Mutations at the interface of a nanobody and a transcriptional regulator

The target is a transcriptional regulator, possibly a single domain of it, with the sequence: MKNKAIEKAISIVGSQQLLAKRCGRSQPTVCDWLYGKNKVPVECVLRIVFATDGAVKAHEIRPDLPDLFPHPKGKSHAPDTQHTEVE

The starting binder is a nanobody, numbered sequentially along its chain: QVQLVESGGGLVQAGGSLRLSCAASGFTYPIYAMAWYRQAPGKQRELVAAIIDDGIIYYADFVKGRFTISRGNAKNTVYLQMNSLSVEDTAVYYCATLERLRRGKYAFYWGQGTQVTVSS

Here is the predicted structure of the unmutated complex.
């Protein structure tokens, strides 16, 4: 099943190749994101948000990272730790 | 040891300005991104602004035109210039950094925060 956030980003930017260029990546890498083979690297998330002029949200691209990319409708949290490792 | 030291918070009247600063030290690898988050009581923490190592800058929608993020030259330092402040901007502001480790991994750090209080 296709990744909905990446599918939307491709539609807005125009092509897999164009989105890849905006991220400093190859078109096959974007294809892997689209079909869920690989997660979008953390360093590419805000590049995609920027490339789509905010239409695709960071929390939609990496919903597994709420500390970095909080959902606007999420529950209130105080920071639990000062440090975490992510991919 | 990695350290993030925020400063510049305080009490300000609505319409006023504050400049937040954050000095980062103790990193082994290059810092990919520096950012400011905020959290008001009873609300979800939210990303305010970020600056990436290639100069791409992100601002949350609620910021538009009022805040400016920038990086300092001499150290791993980030600033947030906040203008036209309103009561809705009252929150603890956290500095954060993303260290680019090896093998596609990153370390995300954030500070203790600095209180910003905007009175009407």
């Amino acid at each position: 099943m296709k990744n909905k956030a990446i599918e939307k980003a491709i539609s807005i930017v125009g092509s897999q190749q164009l989105l890849a260029k905006r991220c400093g990546r190859s078109q096959p890498t974007v294809c892997d994101w689209l079909y869920g083979k690989n997660k979008v690297p953390v360093e590419c998330v805000l590049r995609i948000v920027f490339a789509t002029d905010g239409a695709v949200k960071a929390h939609e691209i990496r919903p597994d990272l709420p500390d970095l990319f909080p959902h606007p409708k999420g529950k209130s949290h105080a920071p639990d730790t000062q440090h975490t490792e992510v991919e | 040891q990695v350290q993030l030291v925020e400063s510049g918070g305080g009490l300000v009247q609505a319409g006023g300005s504050l400049r937040l600063s954050c000095a980062a030290s103790g990193f082994t690898y290059p810092i990919y991104a520096m950012a400011w988050y905020r959290q008001a009581p009873g609300k979800q923490r939210e990303l305010v602004a970020a600056i990436i190592d290639d100069g791409i800058i992100y601002y949350a929608d609620f910021v538009k035109g009022r805040f400016t993020i920038s990086r300092g030259n001499a150290k791993n330092t980030v600033y947030l210039q906040m203008n036209s402040l309103s009561v809705e901007d009252t929150a603890v502001y956290y500095c954060a950094t993303l260290e680019r480790l090896r093998r596609g991994k990153y370390a995300f750090y954030w500070g203790q925060g600095t209180q910003v209080t905007v009175s009407s």

All structures and effects on binding are computed rather than measured, and reflect how a prediction rates each interface.

The first variant changes the binder's tyrosine 32 to histidine in CDR1 and aspartate 54 to lysine in CDR2, and scores below the starting design. His32 still rests against the target's Glu43 but lacks the tyrosine's hydrogen bonds to that residue's backbone and to Arg47. Lys54 gives up a salt bridge to the same arginine, whose charge it now shares. Either loss could account for the result.

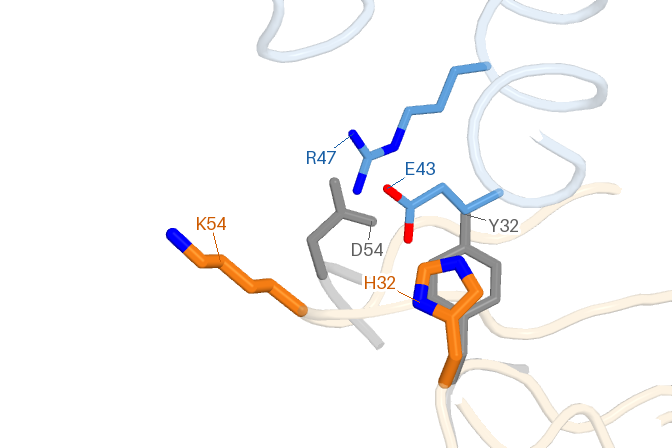
Tyrosine 32 to histidine and aspartate 54 to lysine, with old side chains gray, new ones orange, and target Glu43 and Arg47 blue. Each close-up shows one of several predicted models, with close polar atoms joined by dashes; the text counts only contacts that most of the models share.

Mutating tyrosine 32 to arginine and tyrosine 58 to leucine in CDR2 leaves predicted affinity about unchanged. Arg32 trades the hydrogen bonds for a salt bridge with target Glu43, while Leu58 keeps the hydrophobic contacts with target Leu46 and Val49 and adds Phe50. Gains and losses may balance, and the starting design remains the current lead.

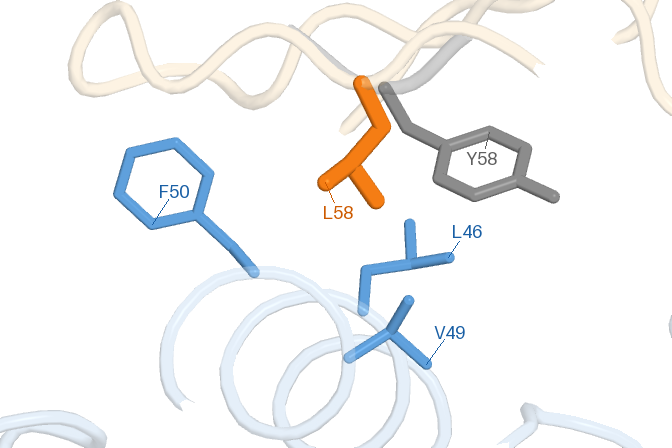
Tyrosine 58 to leucine, with target Leu46, Val49 and Phe50.

With tyrosine 32 to asparagine and leucine 101 to serine in CDR3, predicted affinity decreases. Neither small polar residue keeps a stable contact, so both are probably too short to replace the interactions of Tyr32 with target Glu43 and Arg47 and of Leu101 with target Glu85.

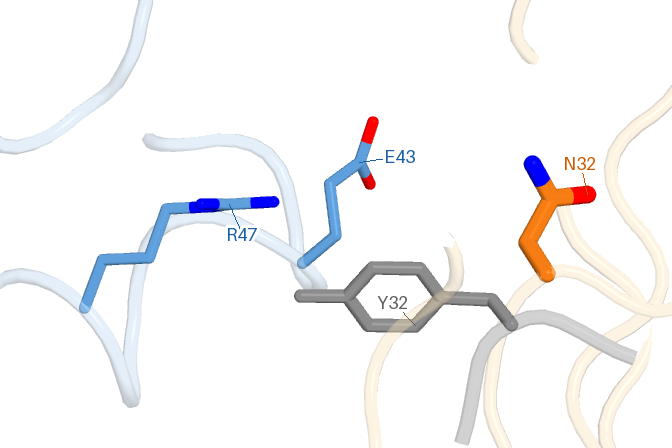
Tyrosine 32 to asparagine, with target Glu43 and Arg47.

A variant combining isoleucine 56 to tryptophan, leucine 98 to methionine, lysine 105 to methionine and phenylalanine 108 to histidine scores far below the current lead. In CDR2, Trp56 reaches target Leu46 as the binder's Ile52 loses it, which suggests crowding. In CDR3, Met98 gains target Leu68, Met105 stays peripheral, and His108 sets a polar ring against that leucine. Binder Tyr32 also loses its hydrogen bond to target Arg47.

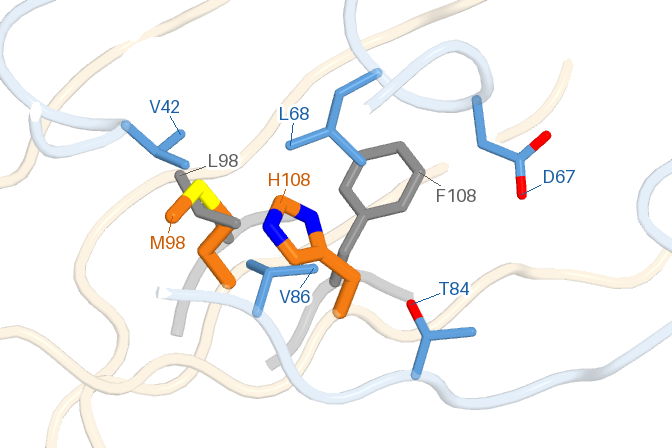
Phenylalanine 108 to histidine and leucine 98 to methionine, with target Val42, Leu68 and Thr84.

Tyrosine 32 to valine, aspartate 54 to glutamine, leucine 98 to tyrosine and tyrosine 106 to asparagine are together computed to be strongly unfavorable. The complex cannot be modelled reliably, so the new contacts are unknown. The original residues hold the target's Val42, Glu43 and Arg47, and replacing all four plausibly releases that helix.

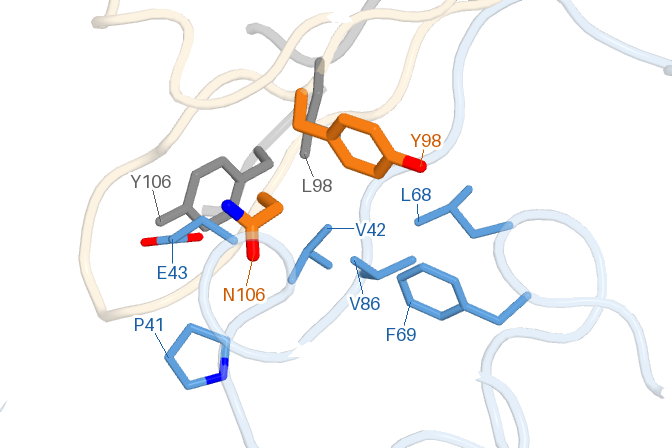
Tyrosine 106 to asparagine and leucine 98 to tyrosine, with target Val42, Glu43 and Val86.

Predicted affinity decreases with isoleucine 56 to leucine, arginine 100 to histidine, tyrosine 106 to histidine and phenylalanine 108 to serine. Leu56 preserves the old contacts, but His100 replaces a salt bridge to target Glu43 with a hydrogen bond. His106 and Ser108 keep their backbone hydrogen bonds while losing target Val42 and Leu68, respectively, so less hydrophobic surface is probably buried.

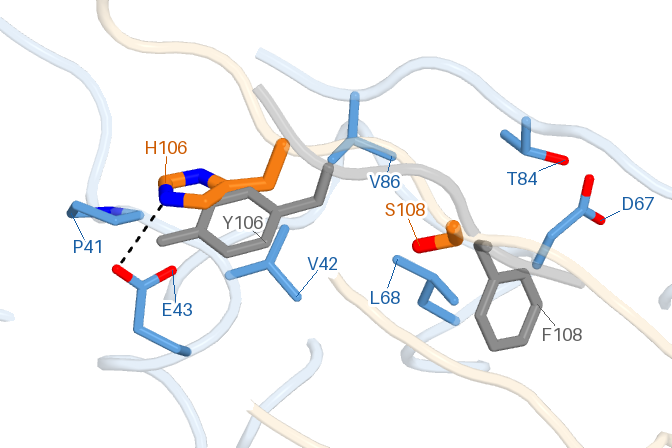
Tyrosine 106 to histidine and phenylalanine 108 to serine, with target Val42, Glu43 and Leu68.

Within CDR3, glycine 104 to arginine, tyrosine 106 to leucine, alanine 107 to leucine and phenylalanine 108 to glutamine jointly score far below the current lead. No dependable binding geometry emerges. This segment ordinarily pairs backbone to backbone with the target strand at Thr84 and Val86, and the mutations may disturb that pairing.

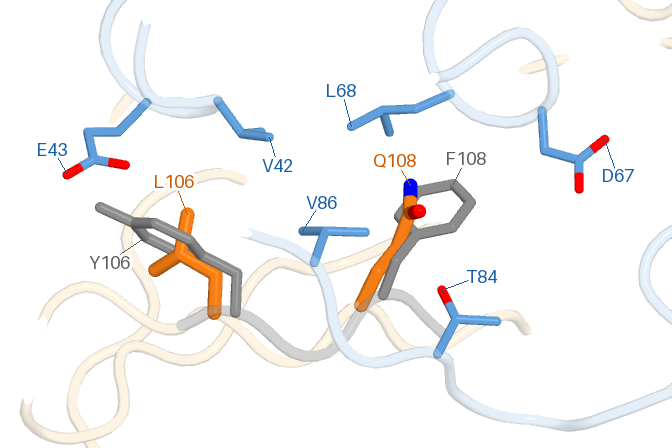
Tyrosine 106 to leucine and phenylalanine 108 to glutamine, with target Val42, Leu68, Thr84 and Val86.

With alanine 33 to leucine in CDR1 and phenylalanine 108 to alanine, predicted affinity increases, and this variant becomes the current lead. Ala108 gives up the ring's packing against target Leu68 and Thr84 but retains the backbone hydrogen bond to Thr84. Leu33 only grazes target Leu46, which now meets the binder's framework Leu47 instead of Ile52. These contacts do not clearly explain the gain, and neither mutation can be credited alone.

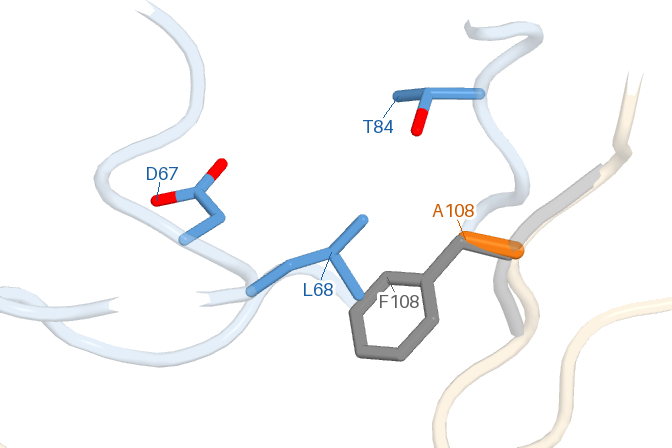
Phenylalanine 108 to alanine, with target Asp67, Leu68 and Thr84.

Adding tyrosine 32 to leucine, isoleucine 56 to leucine, lysine 105 to arginine and alanine 107 to serine is computed to be favorable, and all four are carried forward. Where the old residues only brush the target strand, Arg105 forms a salt bridge with its Glu85 and Ser107 a hydrogen bond with its His83. Leu32 stays against target Glu43 without the hydrogen bond, and Leu56 covers target Arg47 as well as Phe50. The new polar contacts may contribute, although they are not tested separately.

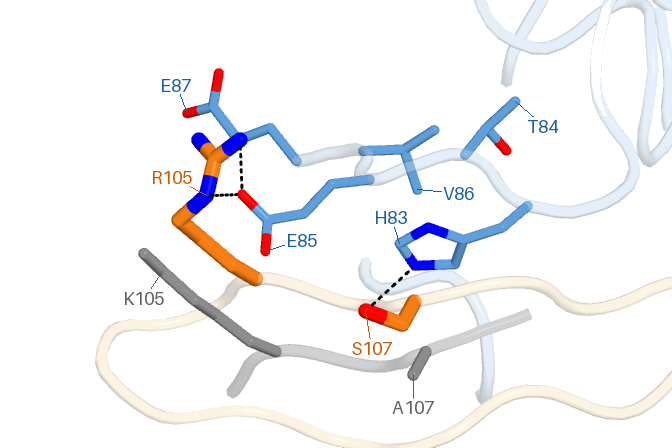
Lysine 105 to arginine and alanine 107 to serine, with target His83 and Glu85.

The single mutation leucine 32 to isoleucine scores above the current lead and is retained. Both isomers lie against target Glu43, but the binder's Ile52 now regains target Leu46, and its Tyr106 regains packing with Glu43. Branching nearer the backbone may help seat the neighboring loops.

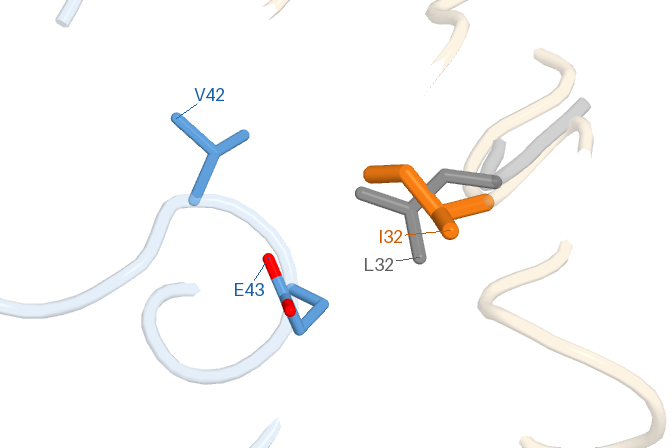
Leucine 32 to isoleucine, with target Val42 and Glu43.

Changing only tyrosine 106 to tryptophan decreases predicted affinity. The larger ring reaches target Leu65 and Leu68 but loses the hydrogen bonds to Glu43 and the Val42 backbone. Framework Trp110 also loses its backbone pairing with target Gln82. Extra hydrophobic contact apparently cannot replace the tyrosine's combination of fit and hydrogen bonding.

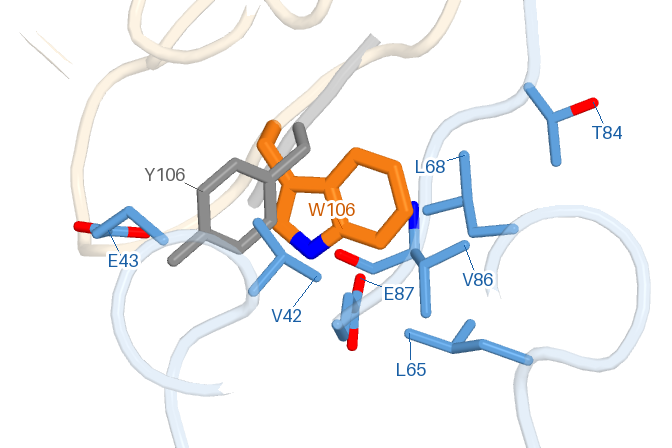
Tyrosine 106 to tryptophan, with target Val42, Glu43, Leu65 and Leu68.

Aspartate 53 to arginine in CDR2, paired with tyrosine 106 to leucine, is computed to be strongly unfavorable. The current lead's Asp53 forms a salt bridge with target Arg47, which another arginine cannot do. Leu106 still touches target Val42 and Val86 but loses Glu43, Glu87 and the hydrogen bond to Val42. Both mutations thus appear to loosen the hold on the same helix.

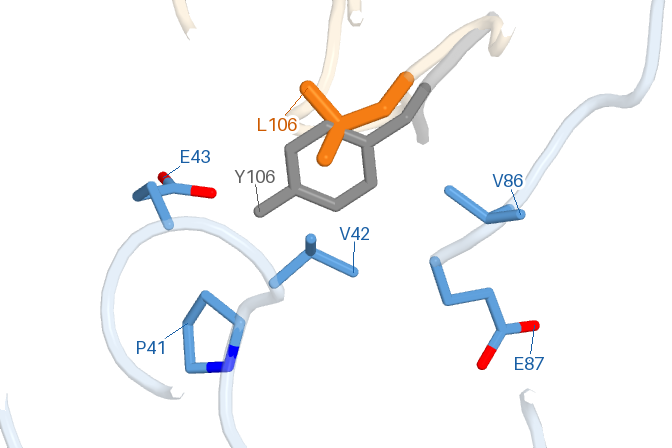
Tyrosine 106 to leucine, with target Val42, Glu43, Val86 and Glu87.

A variant with tyrosine 58 to histidine, arginine 100 to tyrosine, arginine 105 to lysine and serine 107 to tyrosine scores about level with the current lead and is not kept. His58 maintains contact with target Leu46, and Lys105 preserves the salt bridge to target Glu85. Tyr100 loses the bridge to target Glu43, perhaps offset by Tyr107 lying along the target's His83 and Glu85.

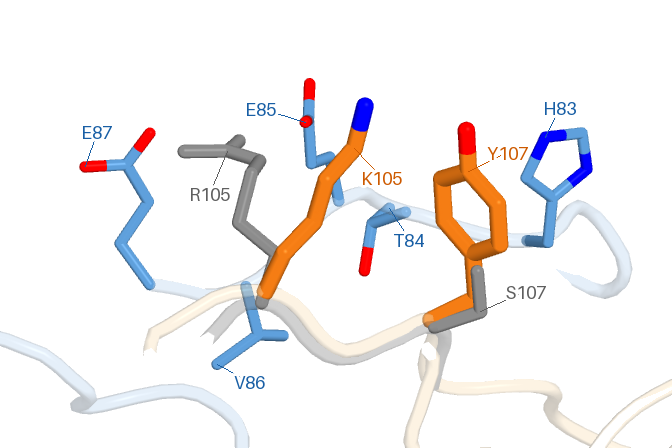
Serine 107 to tyrosine and arginine 105 to lysine, with target His83 and Glu85.

With arginine 100 to proline, arginine 105 to leucine, serine 107 to alanine and alanine 108 to phenylalanine, predicted affinity decreases sharply. The salt bridges to target Glu43 and Glu85 disappear, as does the hydrogen bond to His83. Phe108 reaches target Asp67 and Leu68, but binder Tyr106 loses target Val42. The missing polar contacts are a likely cause, and proline may also distort CDR3.

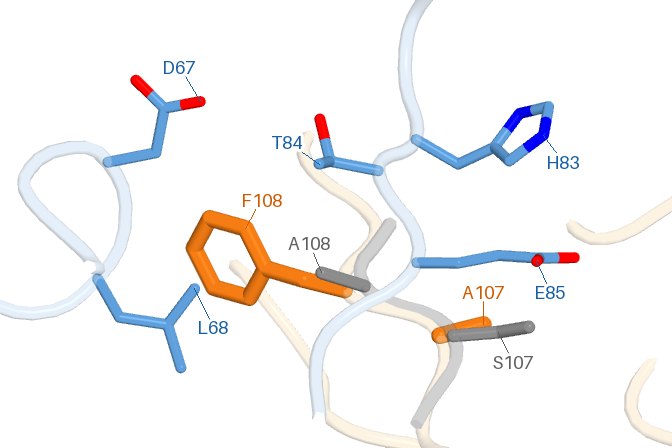
Alanine 108 to phenylalanine and serine 107 to alanine, with target Asp67, Leu68 and His83.

Leucine 56 to tyrosine, tyrosine 58 to tryptophan, tyrosine 106 to histidine and alanine 108 to threonine together score far below the current lead. Tyr56 loses target Phe50, and Trp58 adds no new partner. His106 retains only the backbone bond to target Val86, while Thr108 touches target Leu68 but no longer pairs with Thr84. The interface seems to suffer at both helix and strand.

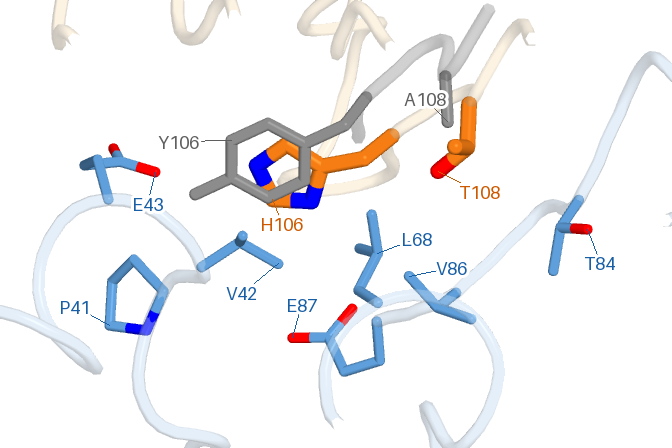
Tyrosine 106 to histidine and alanine 108 to threonine, with target Glu43, Leu68, Thr84 and Val86.

Isoleucine 57 to tryptophan in CDR2 is computed to be roughly neutral and is not adopted. Neither side chain makes a lasting contact with the target. The salt bridge from binder Asp53 to target Arg47 is lost as Leu56 gains target Leu46, suggesting that this bridge is not essential.

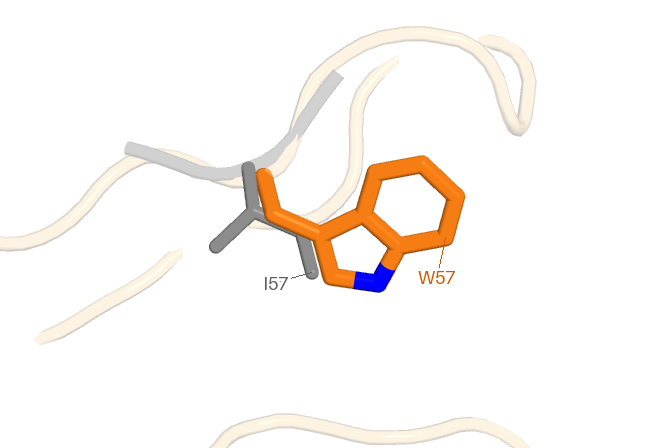
Isoleucine 57 to tryptophan, with no target residue near enough to show.

Mutating isoleucine 52 to leucine leaves predicted affinity about the same, and the current lead stands. The side chain shifts from the target's Glu43 and Leu46 to Arg47, apparently an even exchange along the helix.

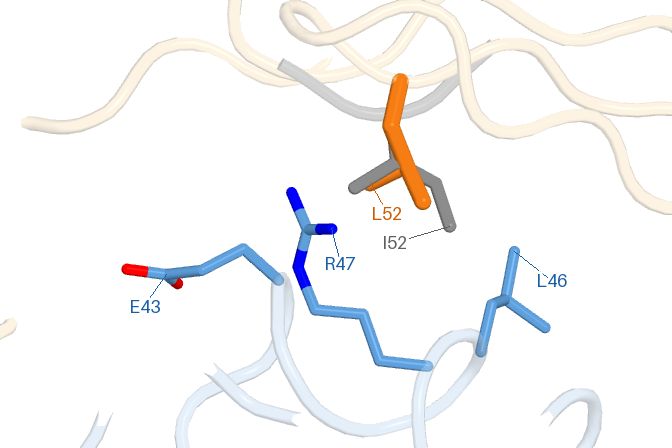
Isoleucine 52 to leucine, with target Glu43, Leu46 and Arg47.

The best design overall carries Ile32, Leu33, Leu56, Arg105, Ser107 and Ala108, and scores far above the start with a confidently predicted interface. Its sequence is: QVQLVESGGGLVQAGGSLRLSCAASGFTYPIILMAWYRQAPGKQRELVAAIIDDGLIYYADFVKGRFTISRGNAKNTVYLQMNSLSVEDTAVYYCATLERLRRGRYSAYWGQGTQVTVSS

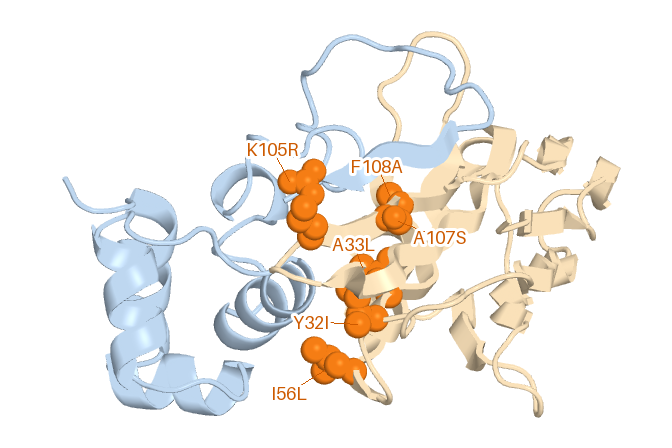
The final complex, with the target pale blue, the binder pale orange and side chains that differ from the start as orange spheres.

The predictions favor a binder that pairs its backbone at positions 106, 108 and 110 with the target's Val86, Thr84 and Gln82. Tyrosine is preferred at 106, where it also engages target Val42 and Glu43, and every variant replacing it scores lower. The favored designs have a positive residue at 105 facing target Glu85, a side chain at 107 that reaches target His83, and alanine at 108 together with leucine at 33. Framework Tyr37, Gln44 and Arg45, never mutated, hold the target loop that runs from Asp67.

Along the target helix from Val42 to Phe50, the predictions favor isoleucine over leucine at binder position 32, and moderately sized aliphatic residues at 52 and 56, while 57 and 58 tolerate some change. They disfavor combinations that put positive charge at 53 or 54 near target Arg47, place aromatic bulk at 56, or remove the salt bridges at 100 and 105 together.